# Side-chain changes in a nanobody against ribonuclease 3

The target was the double-stranded RNA-binding (DRBM) domain of ribonuclease 3 from *Pseudomonas putida*.

Target sequence: DPKTRLQEFLQSRSCELPRYEVVDIQGEPHCRTFFVECEVVLLNNKSRGQGVSRRIAEQVAAASALIALGV

Starting nanobody, numbered sequentially along the chain: QLQLVESGGGLVQPGGSLRLSCEASGFIIGIYVTYWYRQAPGKQRELVAFISSGGNTYYADSVKGRFTISRDNAKNTVYLQMNSLRPEDTAIYYCVTIVVKDEKISIYWGKGTPVTVSS

A model of the two together, with the target as the first chain:
Amino acid sequence: DPKTRLQEFLQSRSCELPRYEVVDIQGEPHCRTFFVECEVVLLNNKSRGQGVSRRIAEQVAAASALIALGV
Amino acid sequence: QLQLVESGGGLVQPGGSLRLSCEASGFIIGIYVTYWYRQAPGKQRELVAFISSGGNTYYADSVKGRFTISRDNAKNTVYLQMNSLRPEDTAIYYCVTIVVKDEKISIYWGKGTPVTVSS
């Protein structure tokens, strides 16, 4: 679970938790794509994710943050 | 079984071009988002570009106008065309796909392909 892994990593560094924001929603009402940004204090740039639900988009954004952190 | 294999890296002079390839096996690359990241020695990995399942692209400001990401679904391959290369583009370039299946999220990495831009 990327969100949990990211949270655990940041807590181990005594850092604040990630912040997630839905920045766009596209598509038909029954087939929407959510776009999420994830802000991590250790990274210079926000990480991004997308998915068929807010939850999935947040998990993908967290996975992108883990990639950038090298963990 | 699920693999990403990068190729196309090498040594080039400033102003030169390279085309990186990322071939997927074991899954259909076009239904997920595929990213190119790069990591220079002593630095964090940075996002270079991505291409979504719908074909939407993103480029980091440092490469915008010089790099082009594309996908050939018939070959299950994502490409990064790198033009007007600069010494600061020197890095190991990684192809990454985040796979979402049955609400499980898995991260697949290539081994990386080194790019050196030097006179």
């Amino acid at each position: 679970d990327p969100k949990t892994r990211l949270q655990e990593f940041l807590q181990s560094r005594s850092c604040e938790l990630p912040r997630y924001e839905v920045v766009d929603i596209q598509g038909e009402p029954h087939c929407r794509t959510f776009f999420v940004e994830c802000e991590v204090v250790l990274l210079n740039n926000k990480s991004r994710g997308q998915g068929v639900s807010r939850r999935i988009a947040e998990q993908v954004a967290a996975a992108s943050a883990l990639i950038a952190l090298g963990v | 079984q699920l693999q990403l294999v990068e190729s196309g890296g090498g040594l080039v002079q400033p102003g030169g071009s390279l085309r990186l390839s990322c071939e997927a096996s074991g899954f259909i690359i076009g239904i997920y988002v595929t990213y190119w990241y790069r990591q220079a020695p002593g630095k964090q990995r940075e996002l270079v570009a991505f291409i979504s399942s719908g074909g939407n692209t993103y480029y980091a400001d440092s490469v915008k106008g010089r790099f082009t990401i594309s996908r050939d679904n018939a070959k299950n391959t994502v490409y990064l065309q790198m033009n007007s290369l600069r010494p600061e583009d020197t890095a190991i370039y990684y192809c990454v796909t985040i796979v979402v299946k049955d609400e499980k999220i898995s991260i697949y990495w290539g081994k990386g392909t080194p790019v050196t831009v030097s006179s």

All structures and binding effects described here were predicted by computation, not measured in a laboratory.

## Valine 100 to tyrosine

Val100, in the binder's CDR3 loop, rested against target Ile56. Judged against the starting baseline, tyrosine conferred diminished predicted binding. No reliable pose emerged, but the ring may have been too bulky beside this target helix.

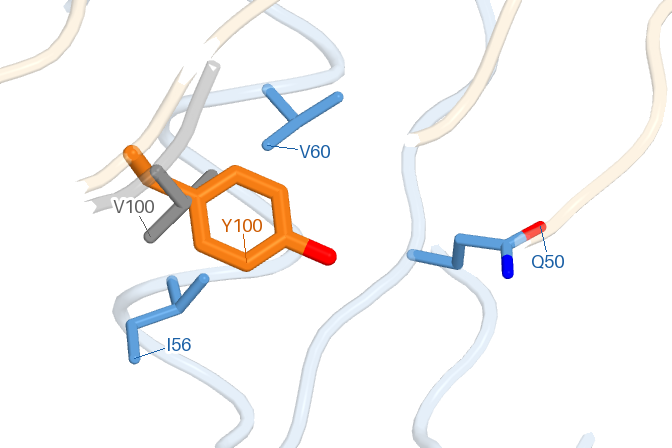
Valine 100 to tyrosine, with the old side chain gray, the new one orange, and target Gln50, Ile56 and Val60 blue. Dashes in these pictures mark polar contacts in a single prediction; the text counts only contacts that most of the models share.

## Serine 53 to leucine, valine 96 to tryptophan, valine 100 to phenylalanine

Ser53 in CDR2 grazed target Gln50, while Val96 and Val100 in CDR3 touched target Ile67 and Ile56, respectively. In this candidate, the modelled interaction was weakened. Its placement was uncertain; crowding by the aromatic rings was plausible, but no change was isolated.

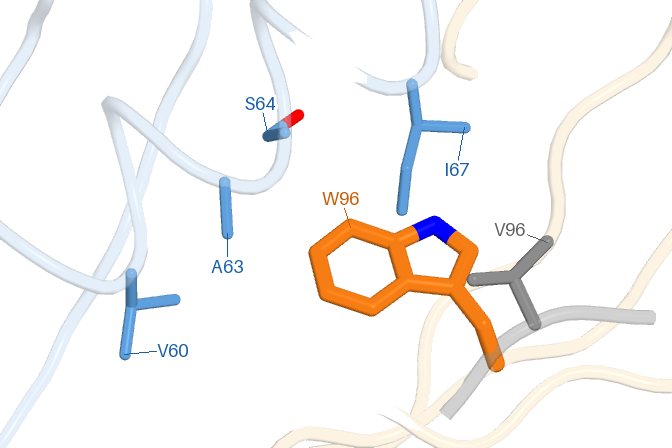
Valine 96 to tryptophan, with target Val60, Ala63, Ser64 and Ile67.

## Phenylalanine 50 to glutamine, glycine 54 to valine, isoleucine 107 to valine

In CDR2, Phe50 lay against target Arg48 and Gly54 had no lasting contact; Ile107 in CDR3 touched target Ala63 and Ile67. With these changes introduced, predicted affinity rose sharply, and the candidate became the baseline.

Binder Gln50 stayed against target Arg48, Val54 reached target Phe35, and Val107 kept only target Ile67, which Val96 released. Binder Tyr35 now met target Ser64 and hydrogen-bonded to the target's Arg48 backbone, while the binder's Ser53 backbone bonded to target Gln50. Together, the changes apparently seated the binder better against the target's strands.

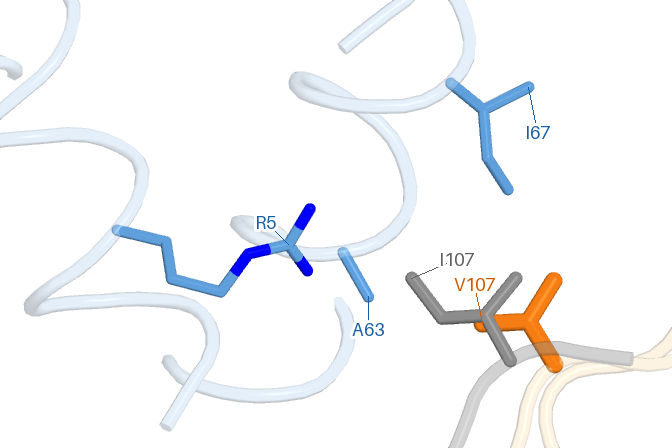
Isoleucine 107 to valine, with target Arg5, Ala63 and Ile67.

## Tyrosine 58 to glutamine, isoleucine 105 to aspartate

Tyr58 in CDR2 touched target Arg48, and Ile105 in CDR3 touched target Pro2 and Gln59. Against the baseline, the pair conferred greatly diminished predicted binding. No dependable pose was found, though burying aspartate's charge may have been costly.

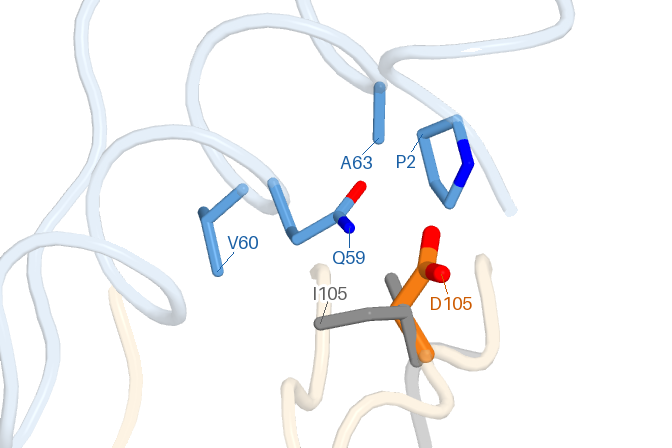
Isoleucine 105 to aspartate, overlaid on the baseline pose, with target Pro2, Gln59, Val60 and Ala63.

## Tyrosine 35 to glutamine, valine 107 to tryptophan

Tyr35 in CDR1 linked the target's Arg48 backbone and Ser64; binder Val107 touched target Ile67. In this candidate, the computed interaction was weakened.

Trp107 spread across target Arg5, Ala63, Leu66 and Ile67. Gln35 hydrogen-bonded to target Ser64, but the backbone bond disappeared, as did binder Tyr37's bond to that serine. These losses may have outweighed the added packing.

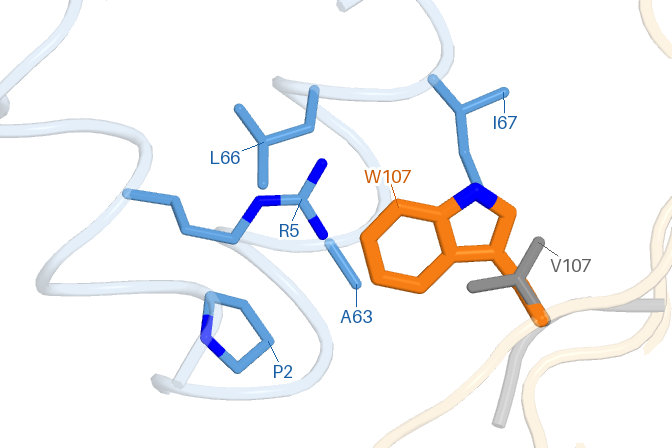
Valine 107 to tryptophan, with target Arg5, Ala63, Leu66 and Ile67.

## Glutamine 50 to lysine, isoleucine 105 to valine

Binder Gln50 touched target Arg48, and Ile105 touched target Pro2 and Gln59. With both changes introduced, predicted affinity fell steeply.

Val105 added target Val60, but Lys50 found no stable partner, the pose shifted, and binder Tyr35 lost its bond to the target backbone. Repulsion between the lysine and target Arg48 was a likely cause.

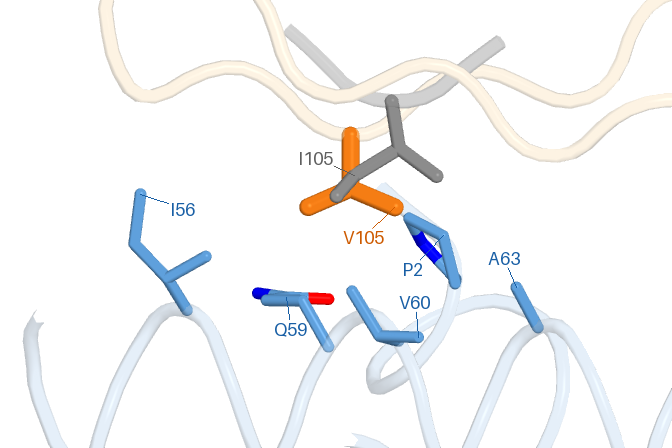
Isoleucine 105 to valine, with target Pro2, Gln59 and Val60.

## Isoleucine 105 to arginine

Binder Ile105 offered a nonpolar surface to target Pro2 and Gln59. Judged against the baseline, arginine conferred greatly diminished predicted binding. The binder could not be placed reliably; a long, charged side chain probably suited this site poorly.

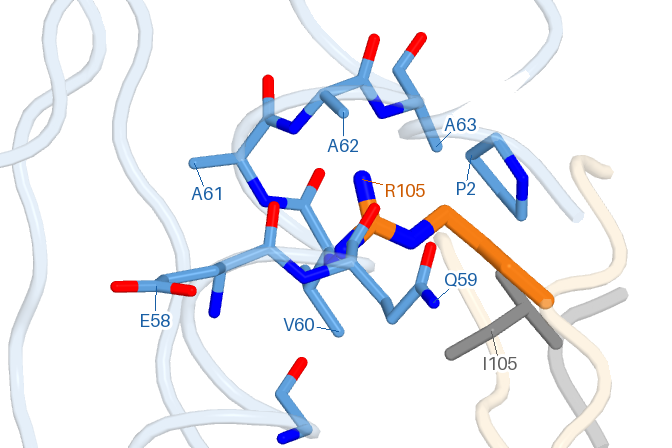
Isoleucine 105 to arginine, overlaid on the baseline pose, with target Pro2, Gln59, Val60 and Ala63.

## Glutamine 50 to phenylalanine, isoleucine 105 to valine

Binder Gln50 adjoined target Arg48, while Ile105 met target Pro2 and Gln59. In this candidate, the modelled interaction was much weakened. No trustworthy pose was available to explain why, though restoring phenylalanine may have undone the closer fit along the strand.

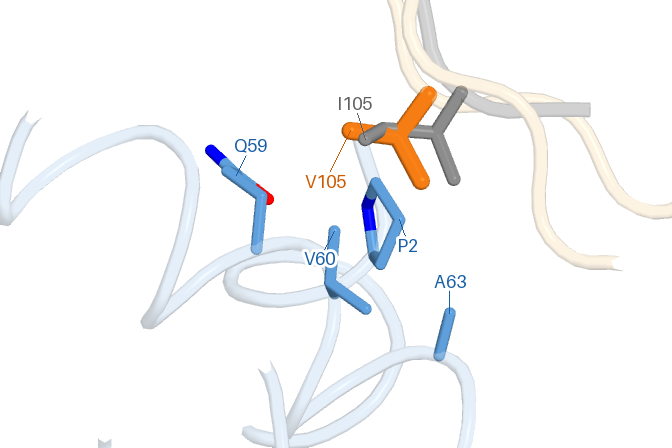
Isoleucine 105 to valine, with target Pro2, Gln59, Val60 and Ala63.

## Valine 33 to methionine, lysine 101 to arginine

Val33 in CDR1 touched target Gln50, whereas Lys101 in CDR3 had no regular partner. With these changes introduced, predicted affinity rose, and both entered the baseline.

Met33 extended along target Arg48, Gly49 and Gln50. New hydrogen bonds joined the binder's Ile31 backbone to target Gln50 and binder Tyr58 to target Asn45. Arg101 remained unengaged, suggesting that methionine's flexible reach mattered, although neither change was tested alone.

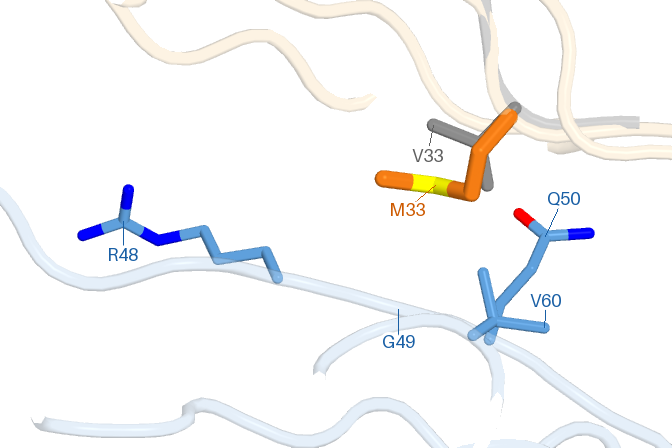
Valine 33 to methionine, with target Arg48, Gly49, Gln50 and Val60.

## Glutamine 50 to phenylalanine, tyrosine 58 to glutamate

Both binder residues touched target Arg48, and Tyr58 also bonded to target Asn45. Against the baseline, the pair conferred diminished predicted binding. Phe50 still touched target Arg48, and Glu58 formed a salt bridge with it, which apparently could not repay the loss of the glutamine and tyrosine.

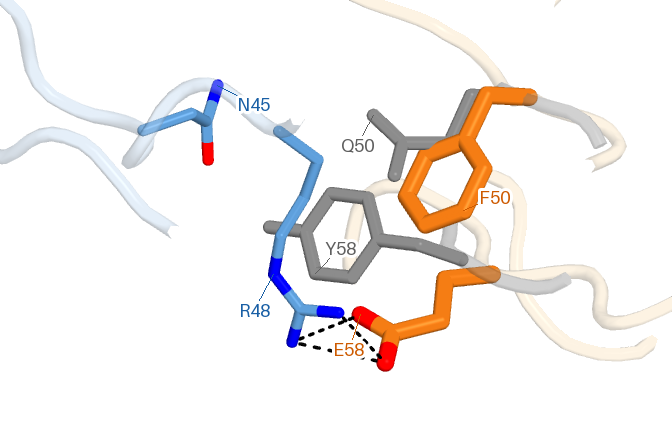
Tyrosine 58 to glutamate and glutamine 50 to phenylalanine, with target Asn45 and Arg48.

## Tyrosine 32 to serine

Tyr32 in CDR1 only brushed target Gln50. In the serine candidate, the computed interaction was weakened. Ser32 made similarly light contact, but binder Ile31 and Tyr58 lost their hydrogen bonds to the target. The ring may have supported the loop's shape.

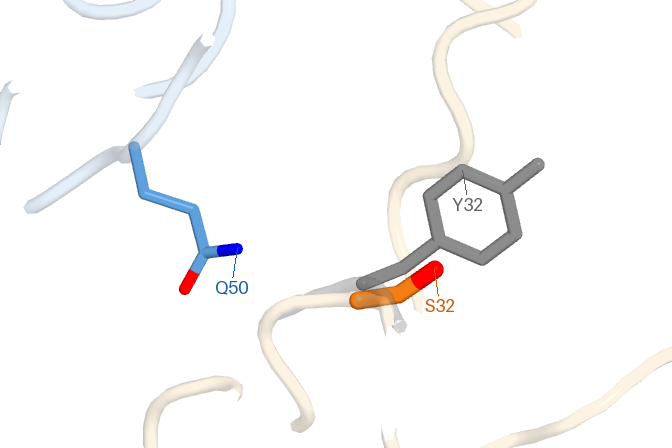
Tyrosine 32 to serine, with target Gln50.

## Glutamine 50 to phenylalanine

Binder Gln50 rested on target Arg48. With phenylalanine alone introduced, predicted affinity fell. The ring touched the same arginine, so the contacts did not explain the loss; an amide may better suit this polar stretch of strand.

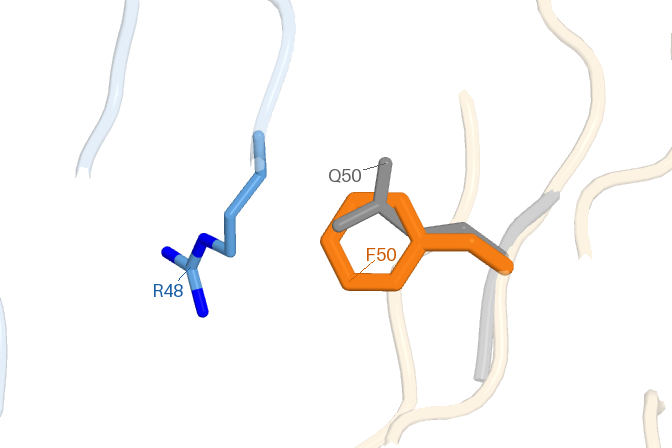
Glutamine 50 to phenylalanine, with target Arg48.

## Isoleucine 105 to valine

In this baseline, binder Ile105 touched target Gln59 and Val60. Valine conferred essentially no change in predicted binding and was not retained. Val105 touched target Pro2 instead, and binder Tyr58 lost its bond to target Asn45. This tolerance suggested that position 50 drove the earlier losses in candidates carrying Val105.

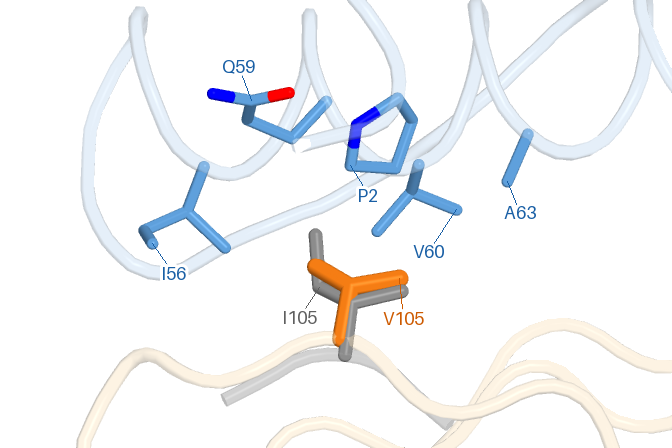
Isoleucine 105 to valine, with target Pro2, Gln59 and Val60.

## Tyrosine 58 to glycine

Binder Tyr58 bonded to target Asn45 and leaned on target Arg48. In the glycine candidate, the modelled interaction was strengthened, and it became the baseline.

Gly58 scarcely reached the arginine, but binder Gln50 now hydrogen-bonded to the target backbone at Lys46 and Arg48, and framework Leu47 met target Ser47. Removing the ring probably let these neighbours approach the strand.

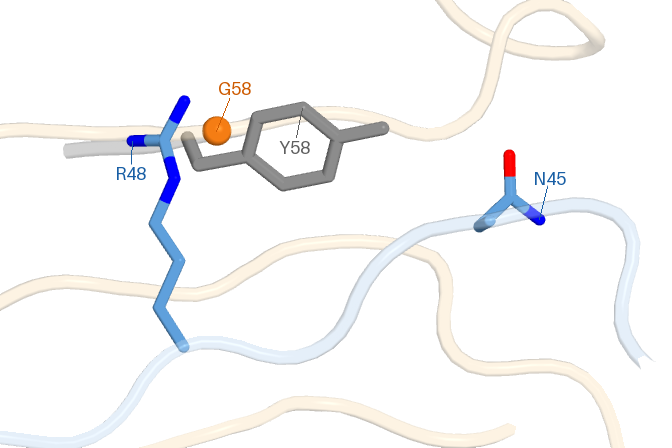
Tyrosine 58 to glycine, with target Asn45 and Arg48.

## Methionine 33 to leucine, tyrosine 35 to asparagine

Binder Met33 covered target Arg48, Gly49, Gln50 and Val60, while Tyr35 linked the target's Arg48 backbone and Ser64. With both replaced, predicted affinity fell sharply.

Leu33 kept only target Gln50, Asn35 made no persistent contact, and binder Tyr37 lost a bond to target Ser64. The shorter side chains seemed unable to span strand and helix.

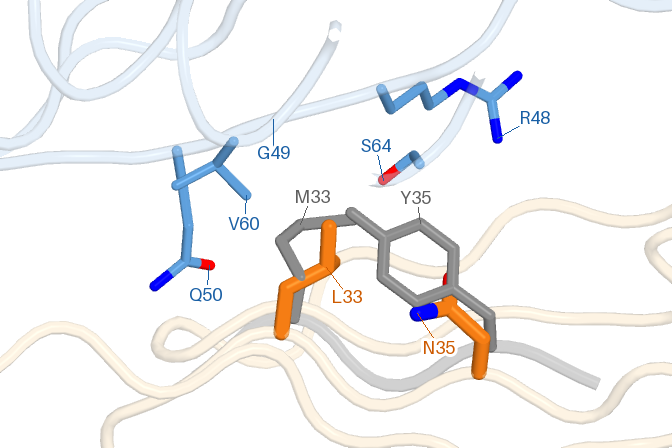
Methionine 33 to leucine and tyrosine 35 to asparagine, with target Arg48, Gln50, Val60 and Ser64.

## Methionine 33 to threonine, tyrosine 35 to glutamine, serine 52 to isoleucine

Binder Met33 and Tyr35 bridged the target's strand and helix, and Ser52 in CDR2 touched target Phe35. Judged against the baseline, these changes conferred greatly diminished predicted binding.

Thr33 hydrogen-bonded to target Gln50, which Ile52 also reached, and Gln35 bonded to target Ser64. However, binder positions 31, 35 and 37 lost their bonds to the target backbone. The new contacts were probably poor substitutes for those bonds and for methionine's packing.

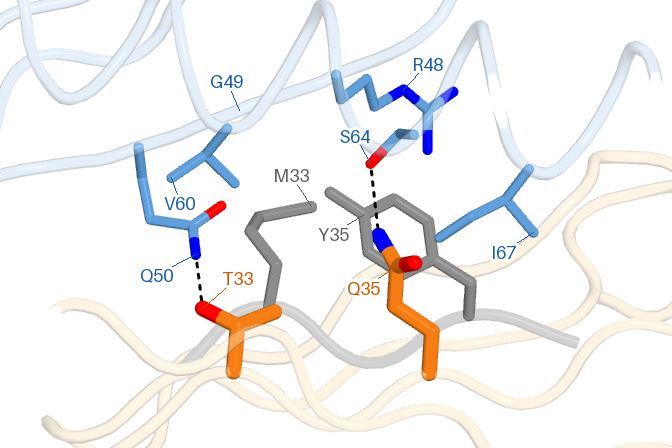
Methionine 33 to threonine and tyrosine 35 to glutamine, with target Arg48, Gln50, Val60 and Ser64.

## Tyrosine 32 to proline, isoleucine 98 to valine, glutamate 103 to arginine

Binder Tyr32 grazed target Gln50. In CDR3, Ile98 covered target Val60, Ala63 and Ser64, and Glu103 touched target Ile56. In this candidate, the computed interaction was much weakened.

Pro32 lost contact, Val98 kept only target Val60, Arg103 hardly reached target Ile56, and binder Ile31 lost its backbone bond. A distorted CDR1 and thinner helix packing could both have contributed.

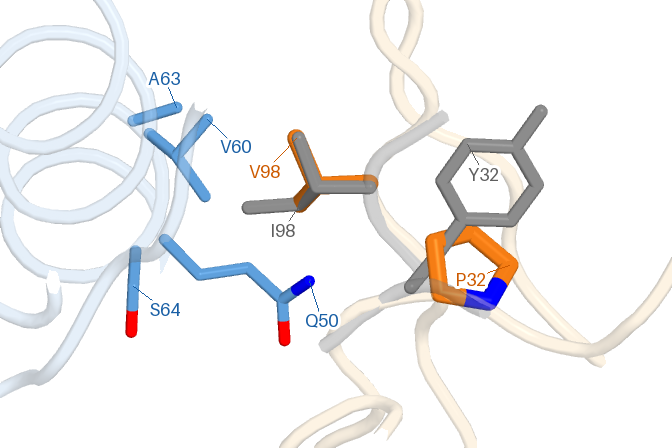
Isoleucine 98 to valine and tyrosine 32 to proline, with target Gln50, Val60, Ala63 and Ser64.

## Threonine 57 to glutamine, glutamate 103 to leucine

The backbone of Thr57 in CDR2 bonded to target Arg48, and binder Glu103 touched target Ile56. With these changes introduced, predicted affinity held roughly steady, and the baseline stayed. Both contacts survived, presumably because neither required a particular side-chain group.

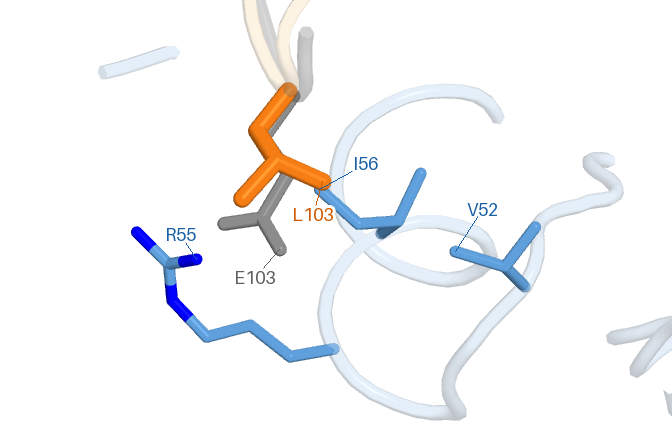
Glutamate 103 to leucine, with target Val52, Arg55 and Ile56.

## Tyrosine 32 to glutamate

Binder Tyr32 made only glancing contact with target Gln50. Against the baseline, glutamate conferred greatly diminished predicted binding.

Binder Glu32 and Ser52 now touched and hydrogen-bonded to target Gln50, which lost its bonds to the binder backbone at Ile31 and Ser53. Glutamate may have drawn that glutamine out of a more favorable arrangement.

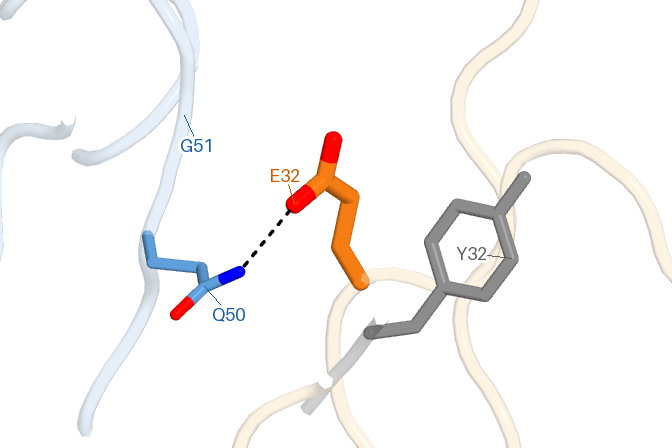
Tyrosine 32 to glutamate, with target Gln50 and Gly51.

## The resulting design

The best candidate carried valine 33 to methionine, phenylalanine 50 to glutamine, glycine 54 to valine, tyrosine 58 to glycine, lysine 101 to arginine and isoleucine 107 to valine. It was predicted to bind far better than the starting nanobody, and its interface was modelled with confidence.

Final sequence: QLQLVESGGGLVQPGGSLRLSCEASGFIIGIYMTYWYRQAPGKQRELVAQISSVGNTGYADSVKGRFTISRDNAKNTVYLQMNSLRPEDTAIYYCVTIVVRDEKISVYWGKGTPVTVSS

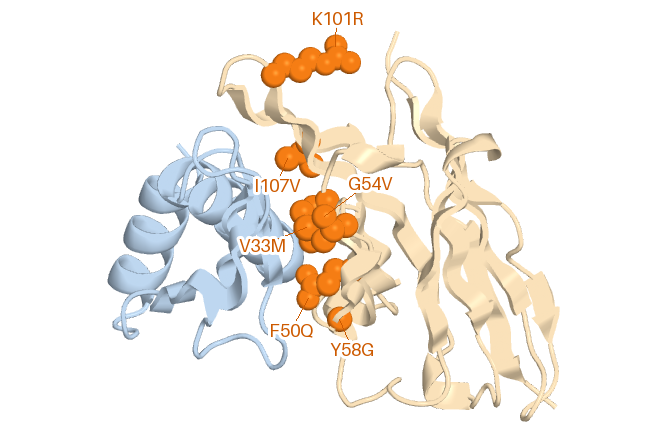
The final complex, with the target pale blue, the binder pale orange, and side chains differing from the start as orange spheres.

## What the predictions favored

Along the target's strands, the predictions favored hydrogen bonds involving backbone atoms, made by binder Ile31, Tyr35, Gln50, Ser53 and Thr57. The best arrangement had a long, flexible methionine at binder position 33, tyrosines at 32 and 35, a neutral amide at 50 and glycine at 58, with Ser52 and Val54 against target Phe35.

Along the target's helix, they favored moderately sized aliphatic side chains at binder positions 98, 100 and 105, with framework Tyr37, Arg45 and Trp109 around target Ile67. Positions 57 and 103 tolerated glutamine and leucine, respectively.

They disfavored phenylalanine at binder position 50, charge at 105 and every replacement tried for Tyr32. Candidates with aromatic rings at 100, lysine at 50 or shorter residues at 35 also fared worse, mostly alongside other changes. A new salt bridge or side-chain hydrogen bond did not ensure better predicted binding, particularly when backbone bonds were lost in exchange.